# A minibinder against the toxin HigB-1

Target, HigB-1 from Pseudomonadota: MAIQSFSCPDTEELFTTGKNARFANIRDVAIRKLTQLDAAPTVVFMKMPPGNDLKFYDGAWHVRIKQQWRLIFKWGDAGPYDVRIDDPH

Starting binder, 89 residues: MSLFERFVRKLEKVRDKDDVYDVYDEFTVEELFELAKEGLRRMKEEGDPRVYKHARLFAFLVRALDKTGRYEGDEEFERVKEELLRIVQ

The two are predicted to dock like this:
Amino acid sequence: MAIQSFSCPDTEELFTTGKNARFANIRDVAIRKLTQLDAAPTVVFMKMPPGNDLKFYDGAWHVRIKQQWRLIFKWGDAGPYDVRIDDPH
Amino acid sequence: MSLFERFVRKLEKVRDKDDVYDVYDEFTVEELFELAKEGLRRMKEEGDPRVYKHARLFAFLVRALDKTGRYEGDEEFERVKEELLRIVQ
């Protein structure tokens, strides 16, 4: 189901334009996983591949992108929303 | 170079066990299961010390594949998982 909203302007820029300076080092992996999220019919589809390491905590779903980077989102009746990439540094 | 040799060489470069997911992302779910089977075969049938060095990462691989649900109810997968987990206990 299509991504309904972003809670991060940098994440939205990356998804819509294919580029963002903040995410340059993770760009290709981040775009692939955002594209997967945009197409997923249910959150369960984000269980694959195993590198996604799908978890739910702190009120949101977390998908591993690379190293410390996570794709964080909520899932509503219309699909994923409040989508953001976070660096917990 | 064989698929298995590529995989093992990448595992040898992992410095943090949490980063092994970066290696898994380079392979399909189907390739990862074949790699788990070959890892088990190399350890059980050949006693390969290079592969035994990474036994815990092969056990981690089958746990990660299990979490995807891709092989739910697959008898071969369950046997391979049990055998790999036994090796590291």

The site combines basic target residues, including K33 and R64, with a stretch from K47 to D53 that presents M48, P49 and P50. On the binder's helix 2, D19 and D22 form salt bridges with target R64, D25 pairs with target K33, and Y21 lies across target P50, G51, D53 and R64. Binder V29 and L32 (helix 3), T68 (helix 4) and R70 (a loop) cover target K47 through P50.

All structures and outcomes here are computed, not measured, and real binding may differ. Each trial makes substitutions in the binder and is compared with the parent sequence, the best design up to that point.

## The salt bridges and the proline patch

Trial 1. The D19→Y + D25→S + T68→Y variant's predicted grip on the target is far looser than before. Its position on the target is uncertain, so its contacts cannot be read. It gives up the charges that pair with target R64 and K33 and puts a large ring where threonine meets target K47, M48 and P50. Any of these could be responsible.

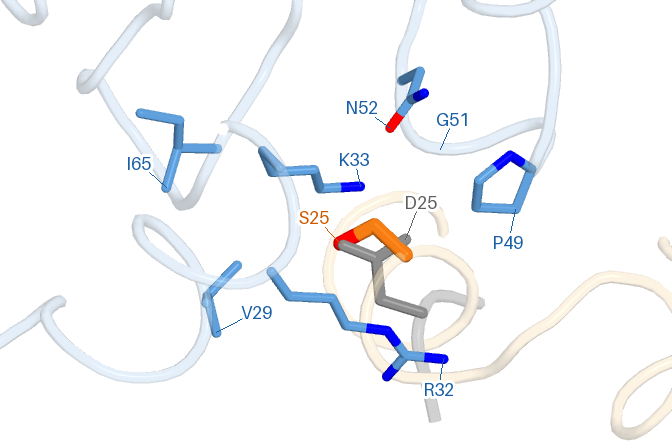
D25→S near target R32, K33 and G51, with the old side chain gray, the new one orange and target residues blue. Each close-up shows one of several predicted models, with close polar atoms joined by dashes; the description keeps to bonds found in a majority of the models.

Trial 2. Predicted affinity after T68→D is sharply reduced, and no dependable bound arrangement emerges. This substitution stands alone, so the loss belongs to position 68. Threonine's methyl group suits target M48 and P50, whereas a carboxylate is probably costly to bury there, even with target K47 nearby.

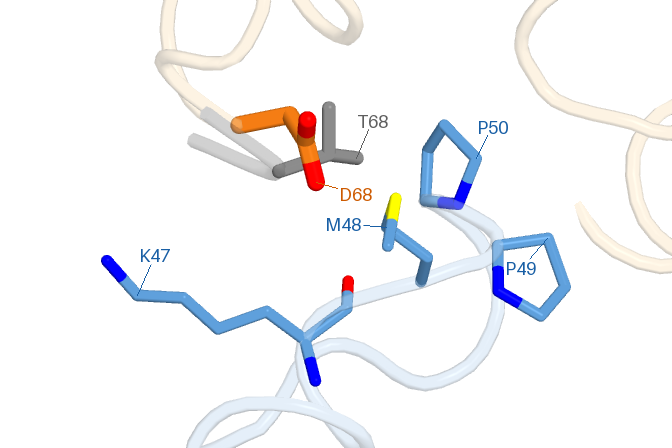
T68→D beside target K47, M48, P49 and P50.

Trial 3. D19→E + D25→F + L32→F against the parent sequence: a large predicted advantage to the parent. The variant cannot be placed reliably. E19 keeps its charge on a longer arm, F25 cannot form the salt bridge with target K33, and F32 adds bulk where leucine meets target P50. Their effects are not separable here.

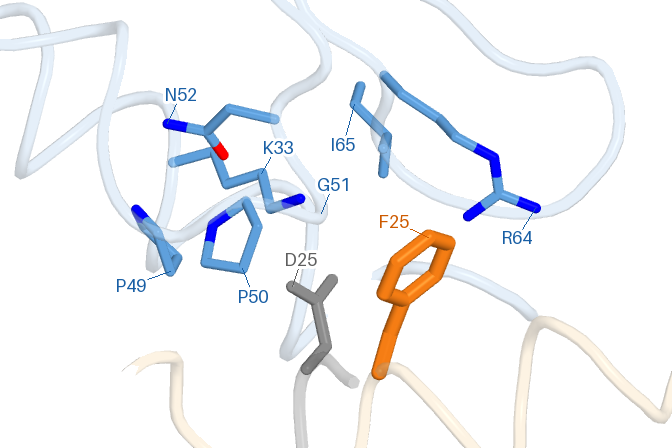
D25→F near target K33, G51 and N52, with the variant overlaid on the parent's pose.

## Helix 2 and the edge of helix 4

Trial 4. Computed affinity following D22→S + D25→N + K67→H turns out much lower, with no clear docking geometry. Serine and asparagine can hydrogen-bond, but neither supplies the charge that pairs with target R64 or K33. That seems a likelier cause than the change to binder K67, which only grazes target K47.

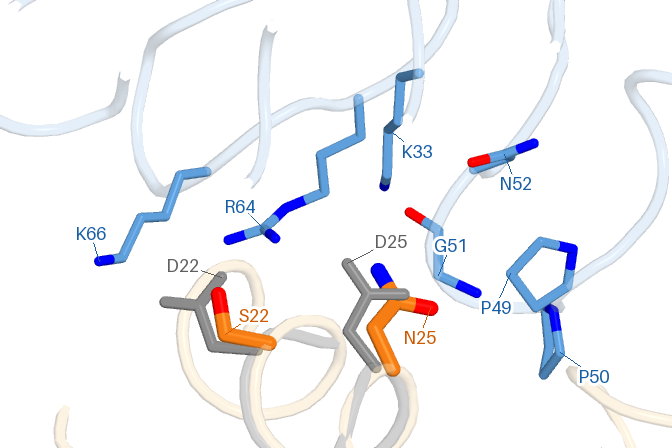
D22→S and D25→N near target K33 and R64, with the variant overlaid on the parent's pose.

Trial 5. Carrying Y21→W + D22→R + A64→H, the binder forms a predicted interaction far weaker than the parent's, and its placement is unresolved. R22 puts a positive charge where aspartate pairs with target R64, so repulsion is plausible. W21 and H64 also enlarge side chains that lie near target P50.

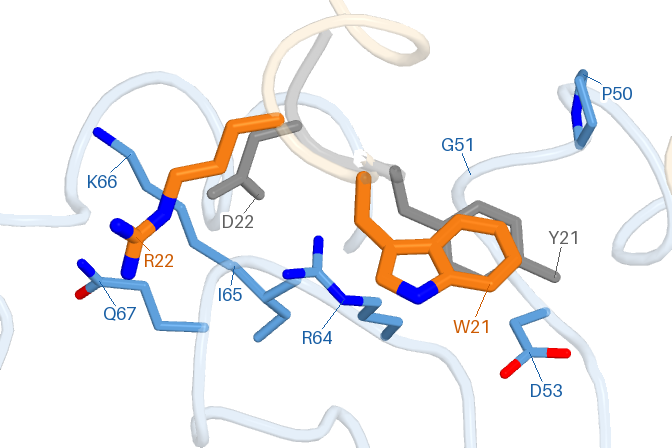
Y21→W and D22→R near target P50, D53 and R64, with the variant overlaid on the parent's pose.

Trial 6. If the binder takes on D19→E + A64→M + K67→H, its engagement is expected to be badly impaired. No trustworthy complex results. In the parent, binder A64 and K67 only brush target P50 and K47, respectively. Methionine may crowd that edge, or glutamate may misplace the charge facing target R64.

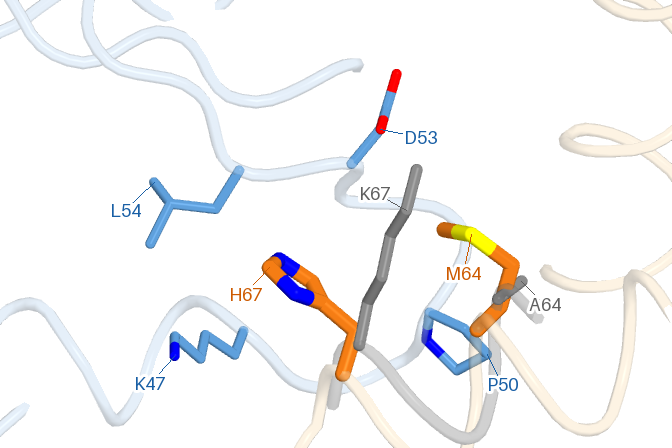
A64→M and K67→H near target K47, P50 and D53.

## Position 32 and the acidic side of helix 2

Trial 7. The L32→F variant's modelled grip is looser than before, and where it sits is uncertain. Phenylalanine is as nonpolar as the leucine that rests against target P50, so this isolated loss suggests that shape matters: a rigid ring may fit less well than a branched chain.

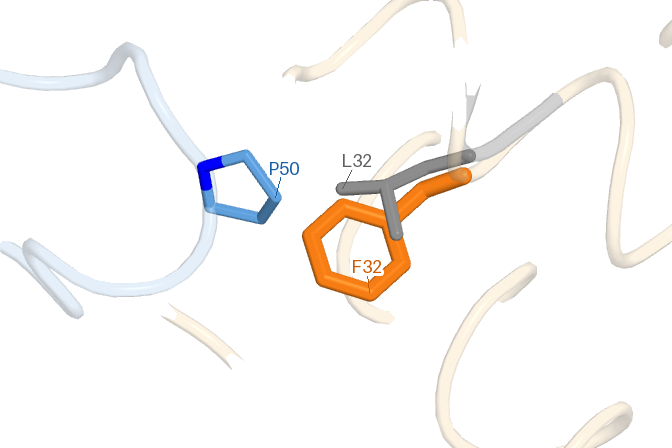
L32→F beside target P50, with the variant overlaid on the parent's pose.

Trial 8. Predicted affinity after D18→L + D22→E + L32→N is greatly reduced, without a well-defined complex. N32 offers a polar amide to the nonpolar ring of target P50. E22 lengthens a salt-bridge partner of target R64, and L18 removes a charge at the fringe of that arginine. Each could contribute.

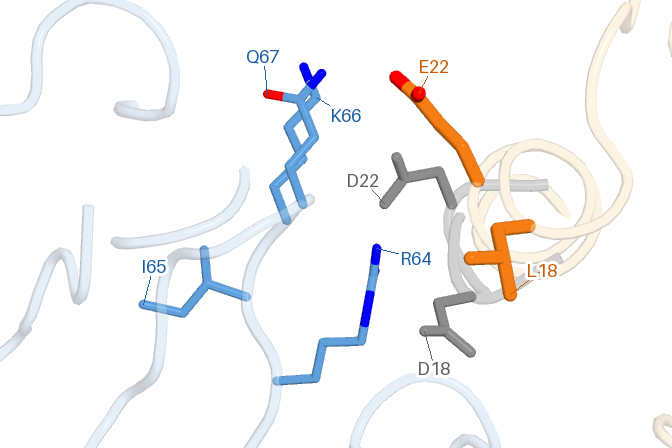
D18→L and D22→E near target R64, K66 and Q67, with the variant overlaid on the parent's pose.

## Around target R64

Trial 9. V20→I + Y21→F + R70→A against the parent sequence: a predicted advantage to the variant, which becomes the new parent. F21 keeps tyrosine's contacts with target P50, G51, D53 and R64, so the hydroxyl appears dispensable. Position 20 makes no lasting target contact with either side chain, and A70 only skims target M48, which arginine lay against.

Meanwhile, binder D18 gains salt bridges with target R64 and R70 and a contact with target Q67. This added charge pairing may explain the gain, though no single substitution can be credited.

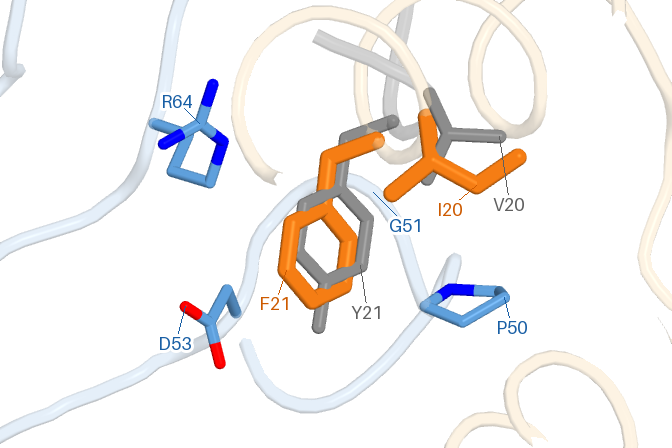
V20→I and Y21→F, shown with target P50, G51, D53 and R64.

Trial 10. Computed affinity following D18→H + F21→D + A70→R turns out far lower, and the binding mode is undetermined. H18 lacks the negative charge that pairs with target R64 and R70. D21 replaces a broad ring with an acid near target D53, which may repel it. Binder position 70 returns to its starting arginine.

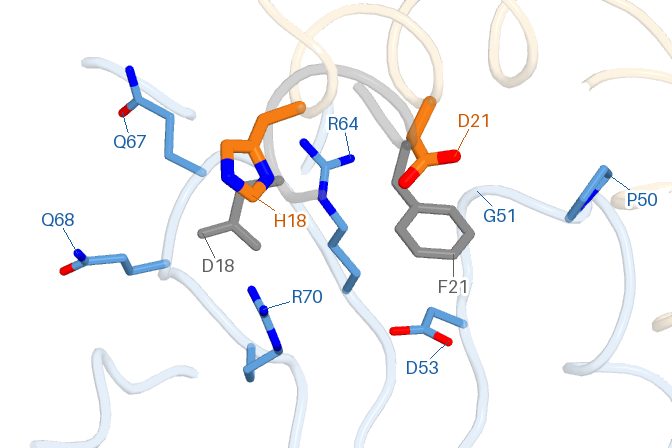
D18→H and F21→D near target D53, R64, Q67 and R70.

Trial 11. Carrying K17→W + D18→W + D25→T, the binder forms a much weaker predicted interaction than the parent does, with no reliable placement. Binder K17 has no stable target contact to lose. Removing both D18 and D25, however, takes away the charges facing target R64, R70 and K33, a plausible cause of the drop.

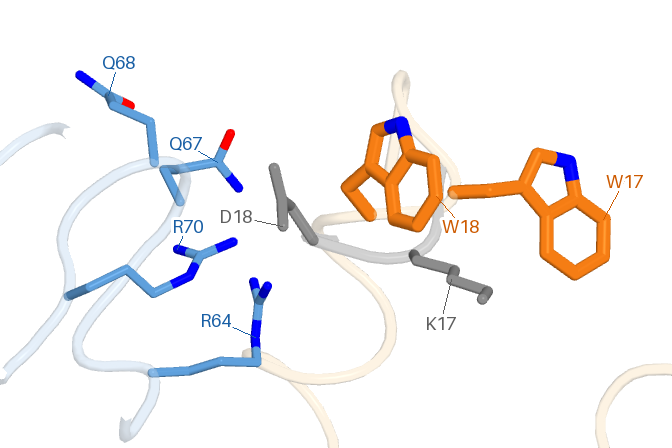
K17→W and D18→W near target R64, Q67 and R70, with the variant overlaid on the parent's pose.

## Helices 2 and 3 near target P50

Trial 12. If the binder takes on V29→T + G47→R + V51→I, its engagement is expected to be enhanced, and all three are carried forward. T29 meets target P50, where valine met P49. Binder positions 47 and 51 have no persistent target contact before or after.

Binder F21 loses its contact with target P50, while D18's backbone hydrogen bond and D22's salt bridge to target R64 both disappear. The contacts do not explain the improvement.

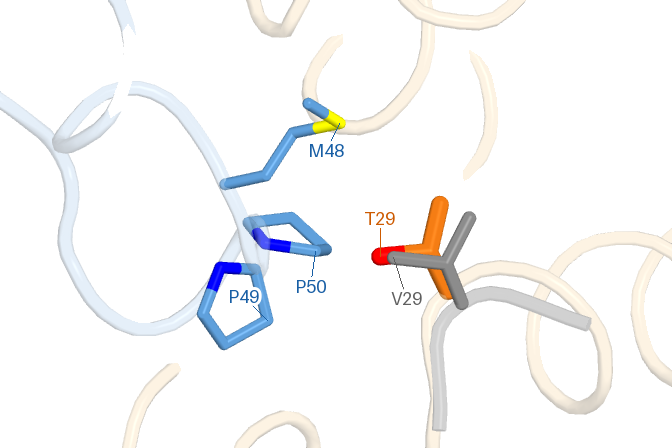
V29→T beside target M48, P49 and P50.

Trial 13. The D18→G + Y24→W + I51→V variant's predicted grip is far looser than the parent's. G18 makes only a backbone hydrogen bond to target R64, giving up the salt bridges with target R64 and R70 and the contact with Q67. Binder D19 and D22 also lose their hydrogen bonds to target Q67.

W24 and L65 of the binder settle against target P50, D22 regains target R64, and V51 stays out of contact. Those gains apparently cannot offset the dismantled polar network.

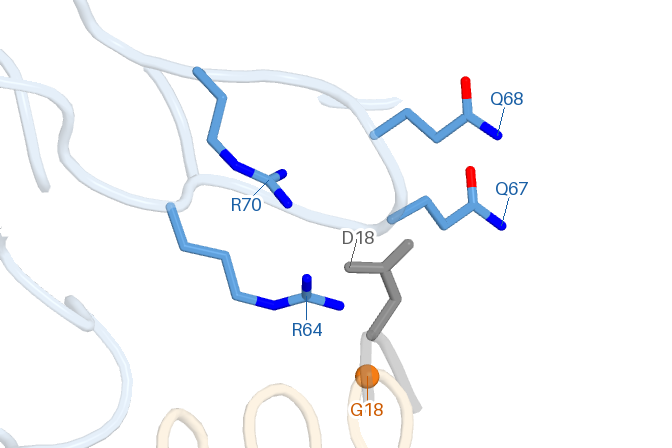
D18→G near target R64, Q67, Q68 and R70.

Trial 14. Predicted affinity after Y24→M is improved, and this variant becomes the parent sequence. Tyrosine just reaches target G51, and methionine just reaches target P50. The gain belongs to this substitution, but such faint contacts say little about why. A slimmer, flexible side chain may be easier to accommodate here.

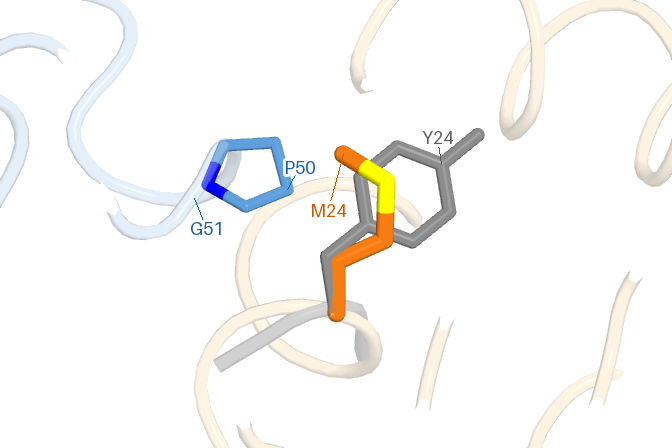
Y24→M beside target P50 and G51.

## Position 18 and the target's arginines

Trial 15. D18→E + H54→L + L84→F against the parent sequence: a large predicted advantage to the parent. E18 keeps the salt bridges with target R64 and R70 and the contact with Q67, adding a backbone hydrogen bond to R64. Binder D22 regains target R64, while T29 loses target P50.

The contacts hardly account for so large a drop. Binder L54 and F84 do not engage the target, but could disturb the binder's own fold.

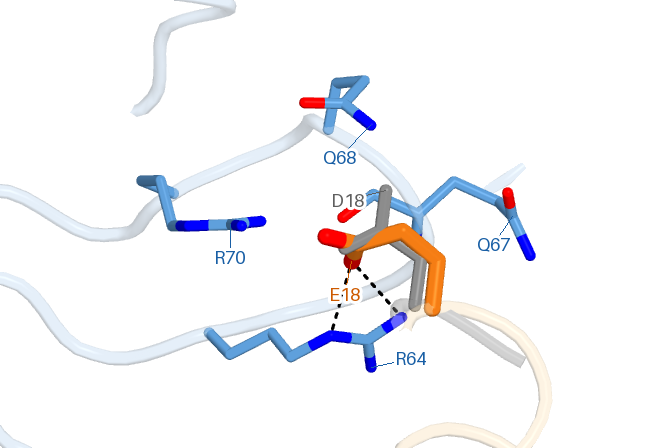
D18→E facing target R64, Q67, Q68 and R70.

Trial 16. Computed affinity following D18→E + D66→E + E78→N turns out lower. E18 again keeps aspartate's partners and adds the backbone hydrogen bond, now also reaching target Q68. Binder positions 66 and 78 remain out of steady contact, and T29 again loses target P50. The longer acid may shift the binder slightly, although its effect is not isolated.

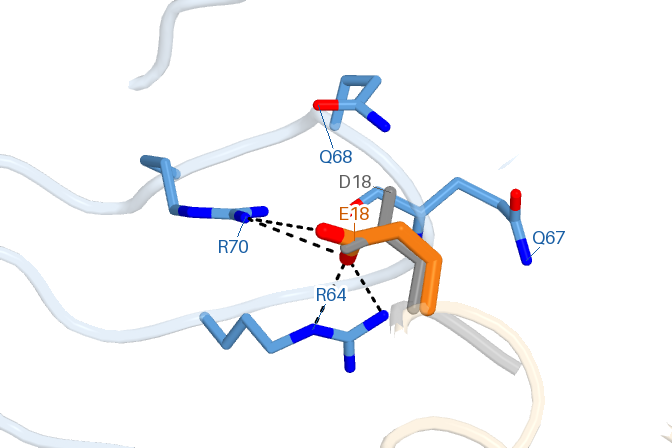
D18→E with target R64, Q67, Q68 and R70 around it.

Trial 17. Carrying D18→E + Y52→E + A70→R, the binder forms a weaker predicted interaction than the parent does. E18 makes the same contacts as in trial 16, binder R70 lies against target M48 again, and D22 recovers its salt bridge with target R64. Binder position 52 stays clear of the target.

The added contacts do not explain the loss. All three E18 variants fall behind, which suggests a preference for aspartate, but each carries other substitutions.

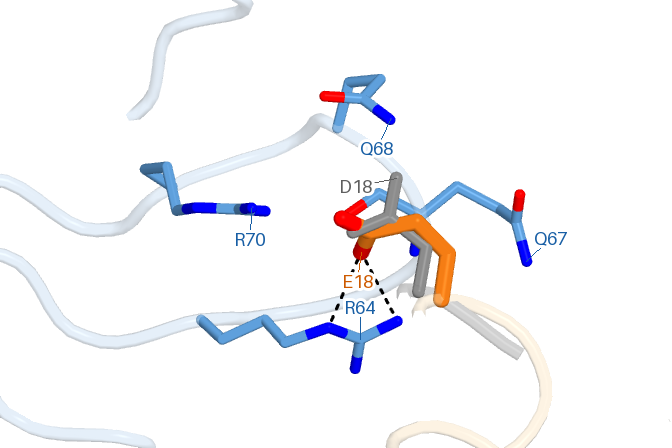
D18→E alongside target R64, Q67, Q68 and R70.

## The resulting complex

The best design is the trial 14 variant, carrying V20→I + Y21→F + Y24→M + V29→T + G47→R + V51→I + R70→A. It is predicted to bind far better than the starting binder, with a confidently modelled interface.

Final binder: MSLFERFVRKLEKVRDKDDIFDVMDEFTTEELFELAKEGLRRMKEERDPRIYKHARLFAFLVRALDKTGAYEGDEEFERVKEELLRIVQ

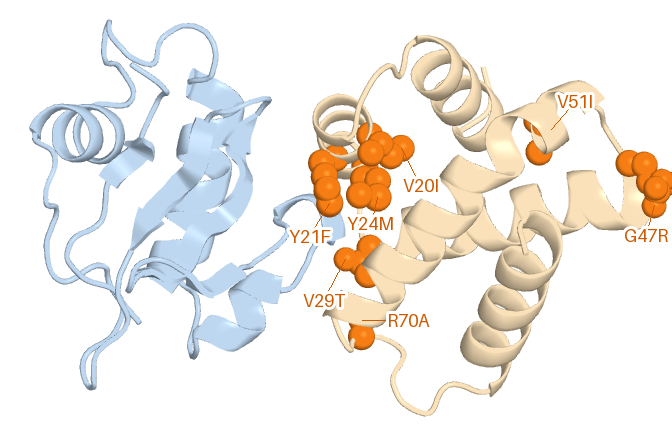
The whole final complex, with the target pale blue, the binder pale orange and side chains that differ from the start as orange spheres.

## What the target wants from a binder

The predictions favor a row of aspartates on the binder's helix 2. D18 pairs with target R64 and R70, and D25 with target R32 and K33. D19 and D22 hydrogen-bond to target Q67, with D22 also lying against target K66. Among them, binder F21 provides an aromatic face for target G51, D53 and R64.

Around target P50, the predictions favor uncharged side chains of modest size: binder T29, L32, L65 and T68, the last also covering target K47 and M48. At the edge, methionine is preferred to tyrosine at binder position 24.

The clearest things to avoid, each tested alone, are aspartate at binder position 68 and phenylalanine at 32. Removing or reversing the helix 2 charges is also disfavored, as is lengthening those aspartates to glutamate, although that evidence comes only from combined substitutions. Extra contacts alone do not guarantee stronger predicted binding.